# Mutating a minibinder against the ribonuclease VapC

The target is the ribonuclease VapC from Pseudomonadota: MAIDTNVLVRLFVNDDEAQQNAAVELLAQAESVIIPTTVLIETVWVLNRSYKIPLADILALLRDFVSSVPKLVVQENEIEAGFAVMERNGDFADGINAFNGAMLGAEQFATFDKQAAKLLQETGVKTLLLK

The starting design is a 94-residue minibinder: MSEKEKEFTEFLYEIIKEVGRSKLPQRYRMALIVLVLKLISEEEAGKSDLGKRLRRHMEKFDLKDEKDREALAKIVLRLLGEEGKRLEEERKRQ

Here is the predicted structure of the unmutated complex.
Amino acid sequence: MAIDTNVLVRLFVNDDEAQQNAAVELLAQAESVIIPTTVLIETVWVLNRSYKIPLADILALLRDFVSSVPKLVVQENEIEAGFAVMERNGDFADGINAFNGAMLGAEQFATFDKQAAKLLQETGVKTLLLK
Amino acid sequence: MSEKEKEFTEFLYEIIKEVGRSKLPQRYRMALIVLVLKLISEEEAGKSDLGKRLRRHMEKFDLKDEKDREALAKIVLRLLGEEGKRLEEERKRQ
């Protein structure tokens, strides 16, 4: 079974008890739970921007979650690329986008964001900073 | 899986709901939820010392009795807090 962003957020956040209970029941009963990478990207954004949880805490939470719960199915290489950027206090999506570009044959990742280019270079991604 | 093991796993999922509605700080609630999920996974693999201790406590309670469930939930949450602290101390010691 694949889940959307709101289901995943409700697992962690109890601002709607009925929805949190439903998310827990789904996780309990499903044989496997597929979390698309786009759902993880959106979840990081929601937890950080809407719930004001620091990125470092979100990183620790999600890394523990995906490594500790075997019924979860994730794109491991994509999310590790995102985690590497978050470790440097960067944007999770930038790491994932650069990884996916490289998998499609890109030799460089282009961005207008000076901080993103710096952080991606530190993770070994060849970047082009546009003006 | 035995009926008793299934009851314990179902109880642990109920503990997640209890953590979610607690008055603990949000970041702590989220960390506890993941810790309980990890315990469920280790229990299914038969490799958890904490799971053996919790199962022993469960044998002393009737999970069909609301007061017994509440009493056991407090014990489980206390033991989970102790386990989280122990793991953090081990990580610091290398």

The site is largely helical, with a hydrophobic patch formed by target residues F12, V24, L27, I53, L61, F65 and V69, and acidic side chains at E17, E25, D57 and D64. The binder meets it with helices 1 and 2. Every structure and binding effect here is a computational prediction, with no experimental measurement behind it. Each round mutates the baseline, the best design so far, and is compared with it.

## Round 1: E10Q

Binder E10, in helix 1, has no consistent contact with the target. The modelled interface after E10Q is plausibly about as stable as before. The glutamine only grazes target E25, so the charge here probably matters little. The baseline stays.

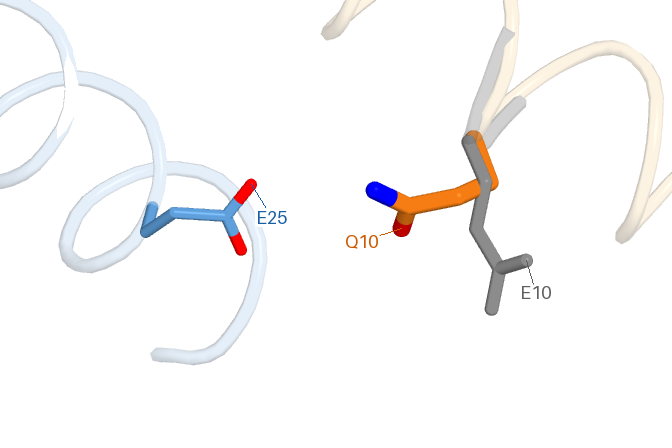
E10Q near target E25, with the old side chain in gray, the new one in orange and target residues in blue. Throughout, dashed lines are the polar contacts of just the one model drawn; only those that persist from model to model count as bonds in the text.

## Round 2: G20A and Y28I

Binder G20, in helix 1, hydrogen-bonds through its backbone to target N14, while Y28 in helix 2 makes no lasting contact. After both mutations, the binder is predicted to bind much as before. The alanine keeps that bond and rests against target Q20, and I28 stays clear. Gains and losses elsewhere may cancel, and neither mutation is kept.

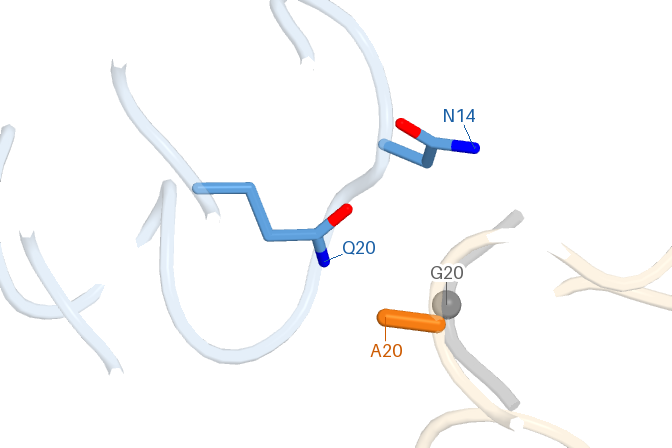
G20A with target N14 and Q20.

## Round 3: A31R

Binder A31, in helix 2, just brushes target L61. The A31R change increases the predicted affinity. Arginine also only brushes L61, so the contacts do not explain the gain, though a positive charge might suit the nearby target acids. A31R joins the baseline.

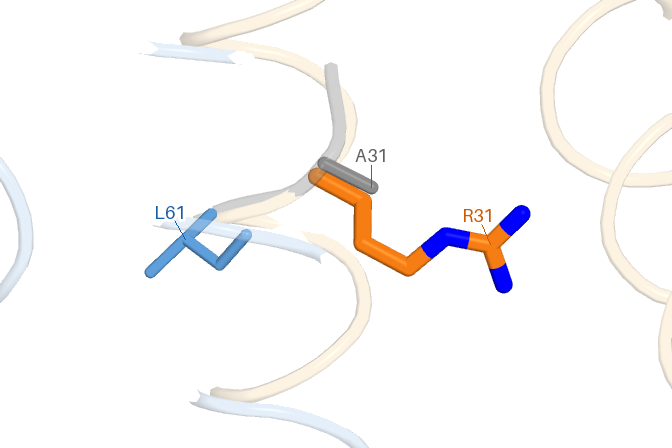
A31R beside target L61.

## Round 4: E14P

Binder E14, in helix 1, lies near target E25, another negative charge. The computed interface after E14P is plausibly far less stable, and no reliable bound arrangement emerges. Proline lacks the amide hydrogen that a helix needs and probably distorts this one. The mutation is dropped.

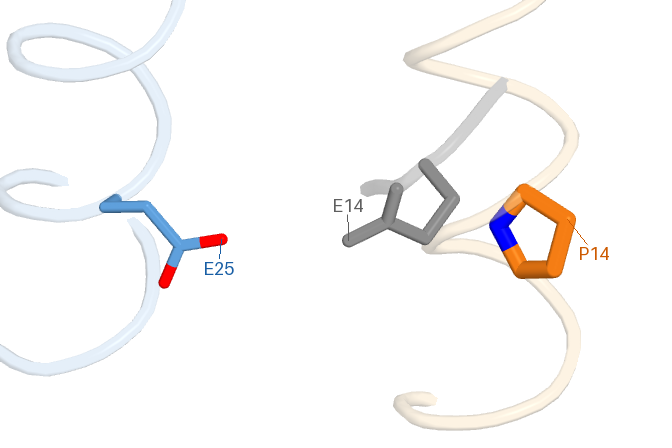
E14P near target E25, with the variant superimposed on the earlier design's pose.

## Round 5: Q26L and E42A

In helix 2, binder Q26 now rests on target V13, and E42 has no regular partner on the target. After the two mutations, the binder is expected to bind tighter. The leucine reaches target V13, Y51 and I53, a nonpolar cluster that should suit it better than an amide. A42 makes no steady contact, while binder K38 gains a salt bridge to target D64. Leucine is the more obvious explanation, but neither mutation is tested alone. Both are carried forward.

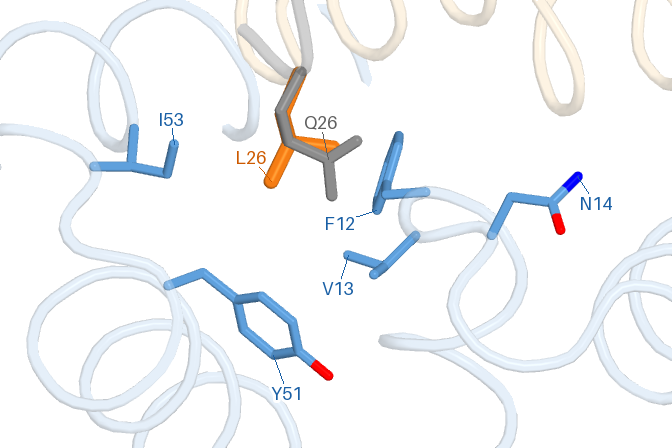
Q26L with target F12, V13, N14, Y51 and I53.

## Round 6: K17H

Binder K17, in helix 1, lies across target N21, V24 and E25 and forms a salt bridge with E25. The K17H change sharply decreases the computed affinity. Histidine still touches V24 and hydrogen-bonds to N21, but loses E25. Being shorter and mostly neutral, it probably cannot replace lysine's reach and charge. K17 stays.

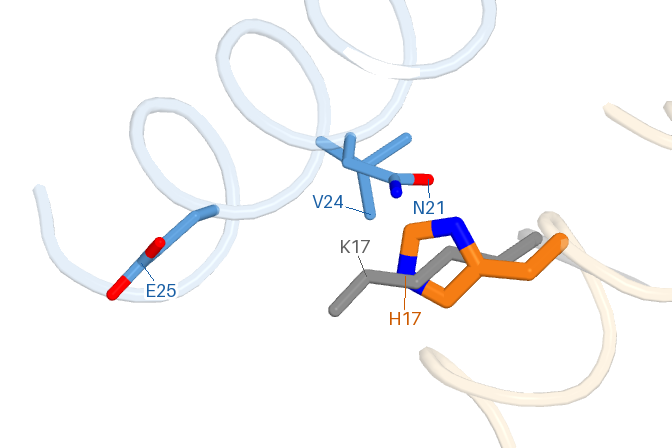
K17H against target N21, V24 and E25.

## Round 7: L26I and E44K

Binder L26 contacts target V13, Y51 and I53, and E44, also in helix 2, touches target S68. The modelled interface after these mutations is plausibly less stable. Isoleucine no longer reaches I53, and the new lysine sits near the like charge of target K71. Poorer packing, repulsion or both could be responsible, and the pair is discarded.

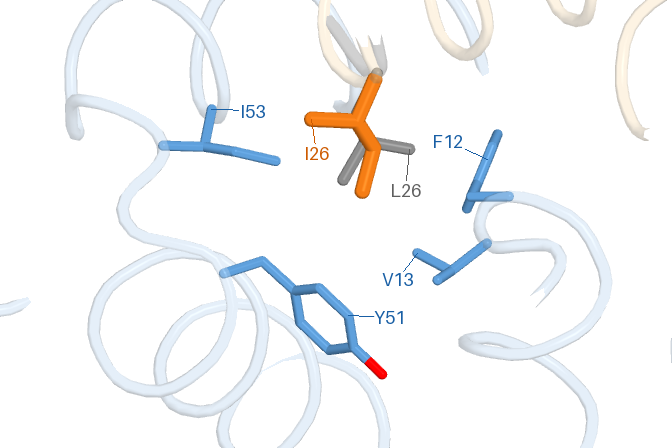
L26I with target F12, V13, Y51 and I53.

## Round 8: M30V

Binder M30, in helix 2, nestles among target F12, L47, I53 and L61. After M30V, the binder is predicted to bind much more loosely, and the model cannot place it with confidence. A short, branched valine presumably cannot fill the pocket that a long, flexible methionine occupies. M30 is retained.

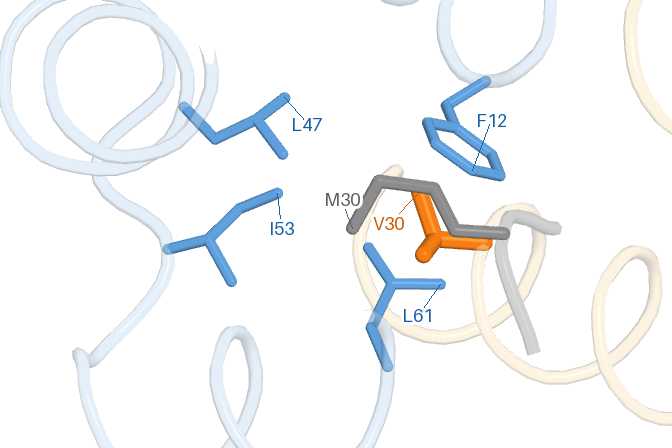
M30V among target F12, L47, I53 and L61.

## Round 9: I33A and R91D

Binder I33, in helix 2, leans on target F12, while R91 in helix 5 lies against target D57 in a salt bridge. Together, the changes greatly decrease the predicted affinity. Alanine only skims target L11, and the aspartate has no stable contact. Hydrophobic packing and a charge pair disappear at once, so their shares of the loss cannot be separated. The baseline stands.

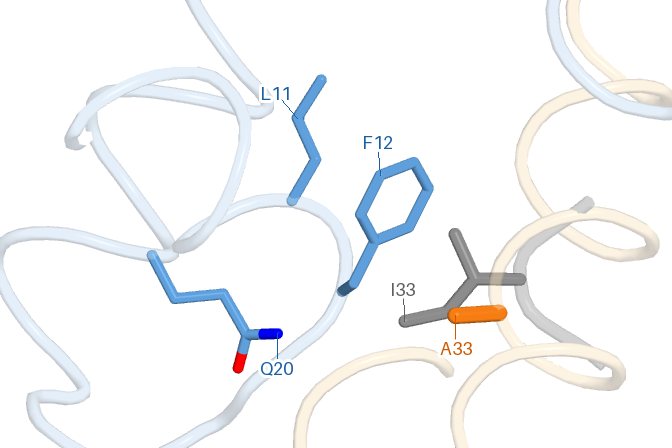
I33A with target L11, F12 and Q20.

## Round 10: E14P

E14P is tried on the updated baseline, where binder E14 still sits near target E25. The interface is again predicted to be far less stable. The proline makes no steady contact, and its neighbours shift: binder Y13 leaves target L27 and A28, and binder K17 leaves target N21. This fits a disturbed helix 1, and the mutation is rejected.

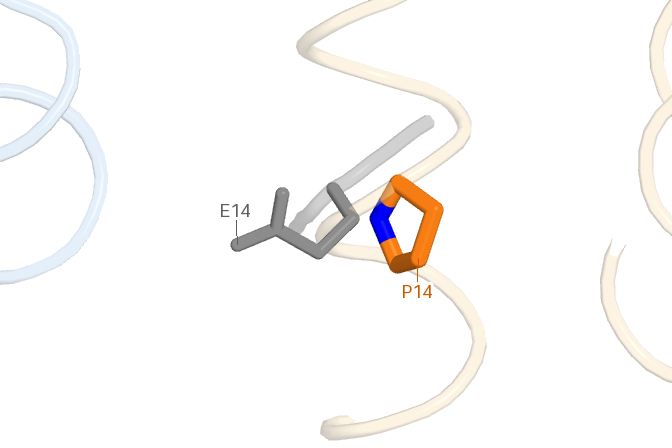
E14P, with the old binder superimposed on the new pose and no target residue close enough to draw.

## Round 11: R31Q and K38R

Binder R31 lightly touches target L61, while K38, further along helix 2, contacts target D64 and S68 and forms a salt bridge with D64. After both mutations, the binder is predicted to bind more loosely. Q31 touches L61 just as lightly, and R38 keeps S68 but loses D64. The broken bridge may matter, as may giving up the arginine from round 3. Neither mutation is kept.

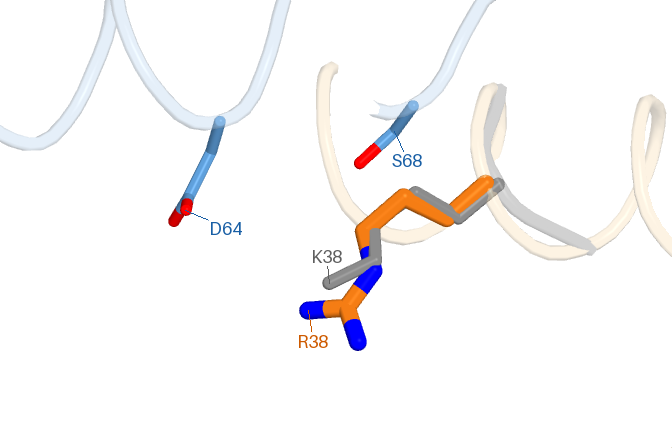
K38R with target D64 and S68.

## Round 12: L37I

Binder L37, in helix 2, sits against target L27, F65 and V69. The L37I change decreases the modelled affinity. Isoleucine keeps all these partners and adds target L11, but binder V34 loses target D64 and binder S41 loses target P70. Branching next to the backbone may change how the helix seats, despite the added contact. L37 stays.

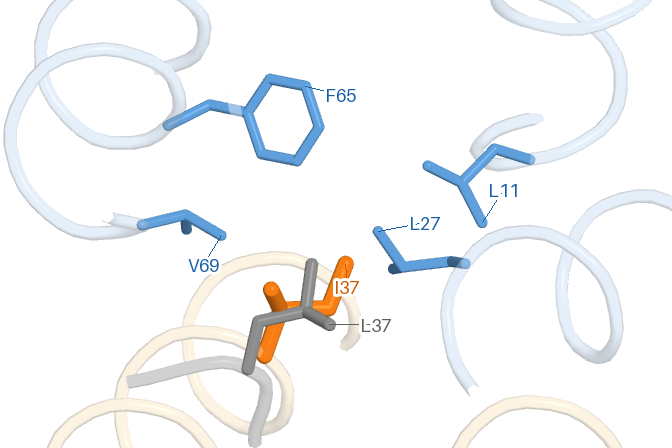
L37I among target L11, L27, F65 and V69.

## Round 13: E14K

This mutation reverses the charge of binder E14, the neighbour of target E25. The computed interface after E14K is plausibly much less stable. The lysine finds no lasting partner, and binder K17 loses its packing against E25. Since both proline and lysine fare badly, the glutamate may help organize helix 1 and position K17, though the contacts do not establish this. E14 remains.

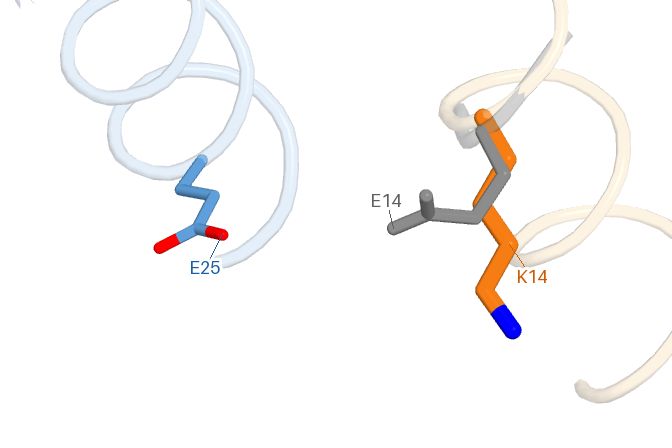
E14K near target E25.

## Round 14: R21M

Binder R21, in helix 1, forms a salt bridge with target E17. After R21M, the binder is expected to bind far more loosely. Methionine lies against E17 but cannot pair with its charge, which suggests that this acidic edge wants a positive partner. R21 is kept.

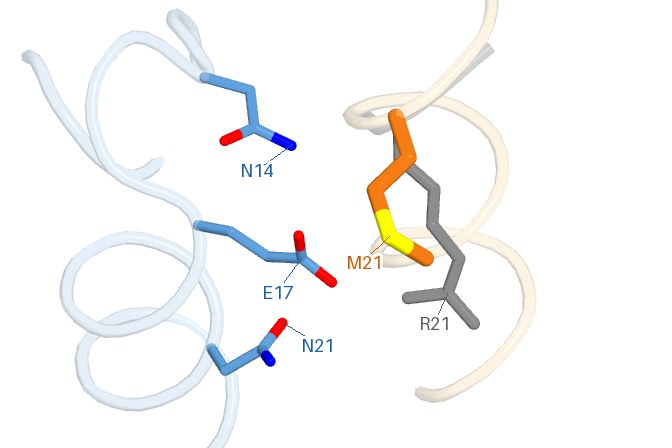
R21M with target N14, E17 and N21.

## Round 15: E43F

Binder E43, in helix 2, has no persistent contact with the target. The E43F change increases the predicted affinity. Phenylalanine has no such contact either, so any effect is probably indirect. Binder S41 regains a hydrogen bond to the backbone of target S68, while binder R21 loses its salt bridge but still touches target E17. These shifts do not clearly explain the gain. E43F enters the baseline.

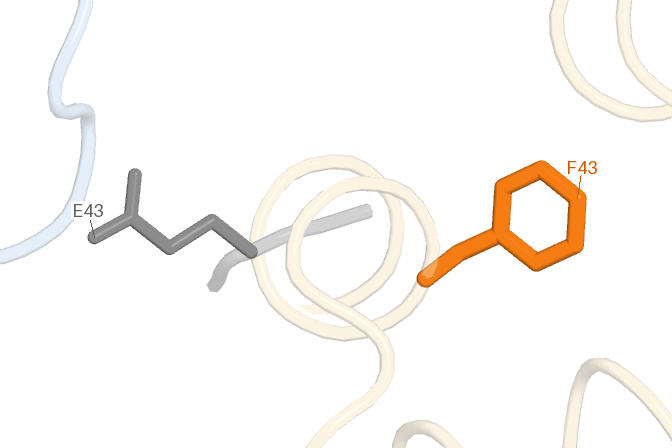
E43F, with the old binder superimposed on the new pose and no target residue near enough to show.

## Round 16: G20P

Binder G20 still makes its backbone hydrogen bond to target N14. The modelled interface after G20P is plausibly less stable. Proline touches N14 without that bond, and binder V34 loses target L61, although R21 recovers its salt bridge. Alanine preserved the bond in round 2, so the problem is probably proline's backbone constraints more than having a side chain here. G20 stays.

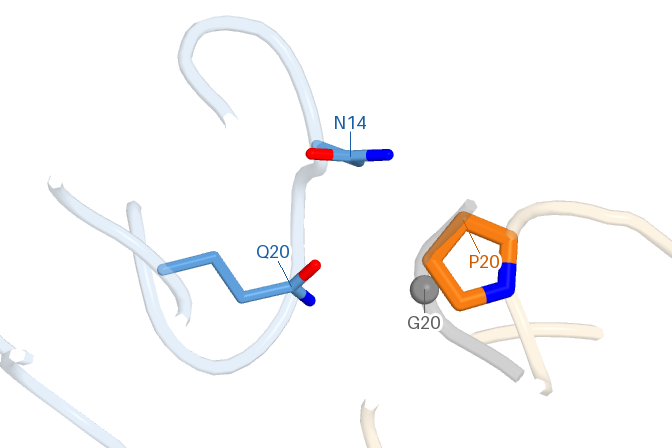
G20P with target N14 and Q20.

## The final design

The best design comes from round 15 and carries Q26L, A31R, E42A and E43F: MSEKEKEFTEFLYEIIKEVGRSKLPLRYRMRLIVLVLKLISAFEAGKSDLGKRLRRHMEKFDLKDEKDREALAKIVLRLLGEEGKRLEEERKRQ

It is predicted to bind far better than the starting design, with a confidently modelled interface.

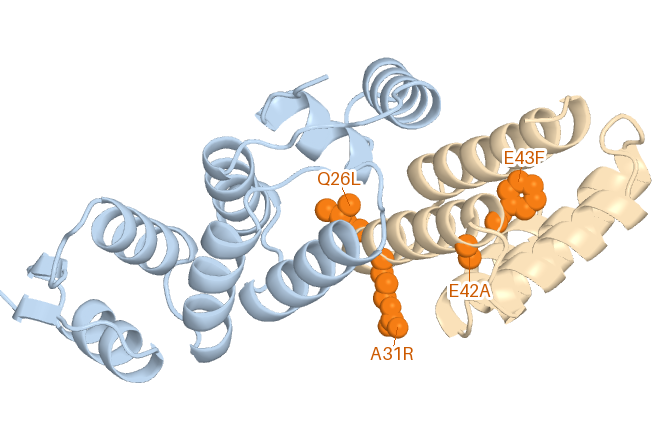
The final complex, with the target in pale blue, the binder in pale orange and the side chains that differ from the start as orange spheres.

## What VapC wants from a binder

The predictions favor a hydrophobic face on helix 2 with closely matched shapes: long M30 against target F12, I53 and L61, and L37 against target L27, F65 and V69. Binder L26, beside target V13, Y51 and I53, and I33, on target F12, also look well suited, though both were changed only in pairs. Binder V34, Y13 and I16 extend the packing but were never mutated.

Around this core, the predictions favor long, positive side chains facing the target's acids: binder K17 at E25, R21 at E17 and, less certainly, K38 at D64. Position 20 appears to need a backbone free to bond with target N14. Binder R31, F43 and E14 are preferred for reasons the contacts leave unclear.

The modelled results argue against proline at binder positions 14 and 20, valine at 30, isoleucine at 37, and removing the positive charge at 17 or 21. They also caution against reversing the charge at 14, however unfavorable its glutamate looks beside target E25.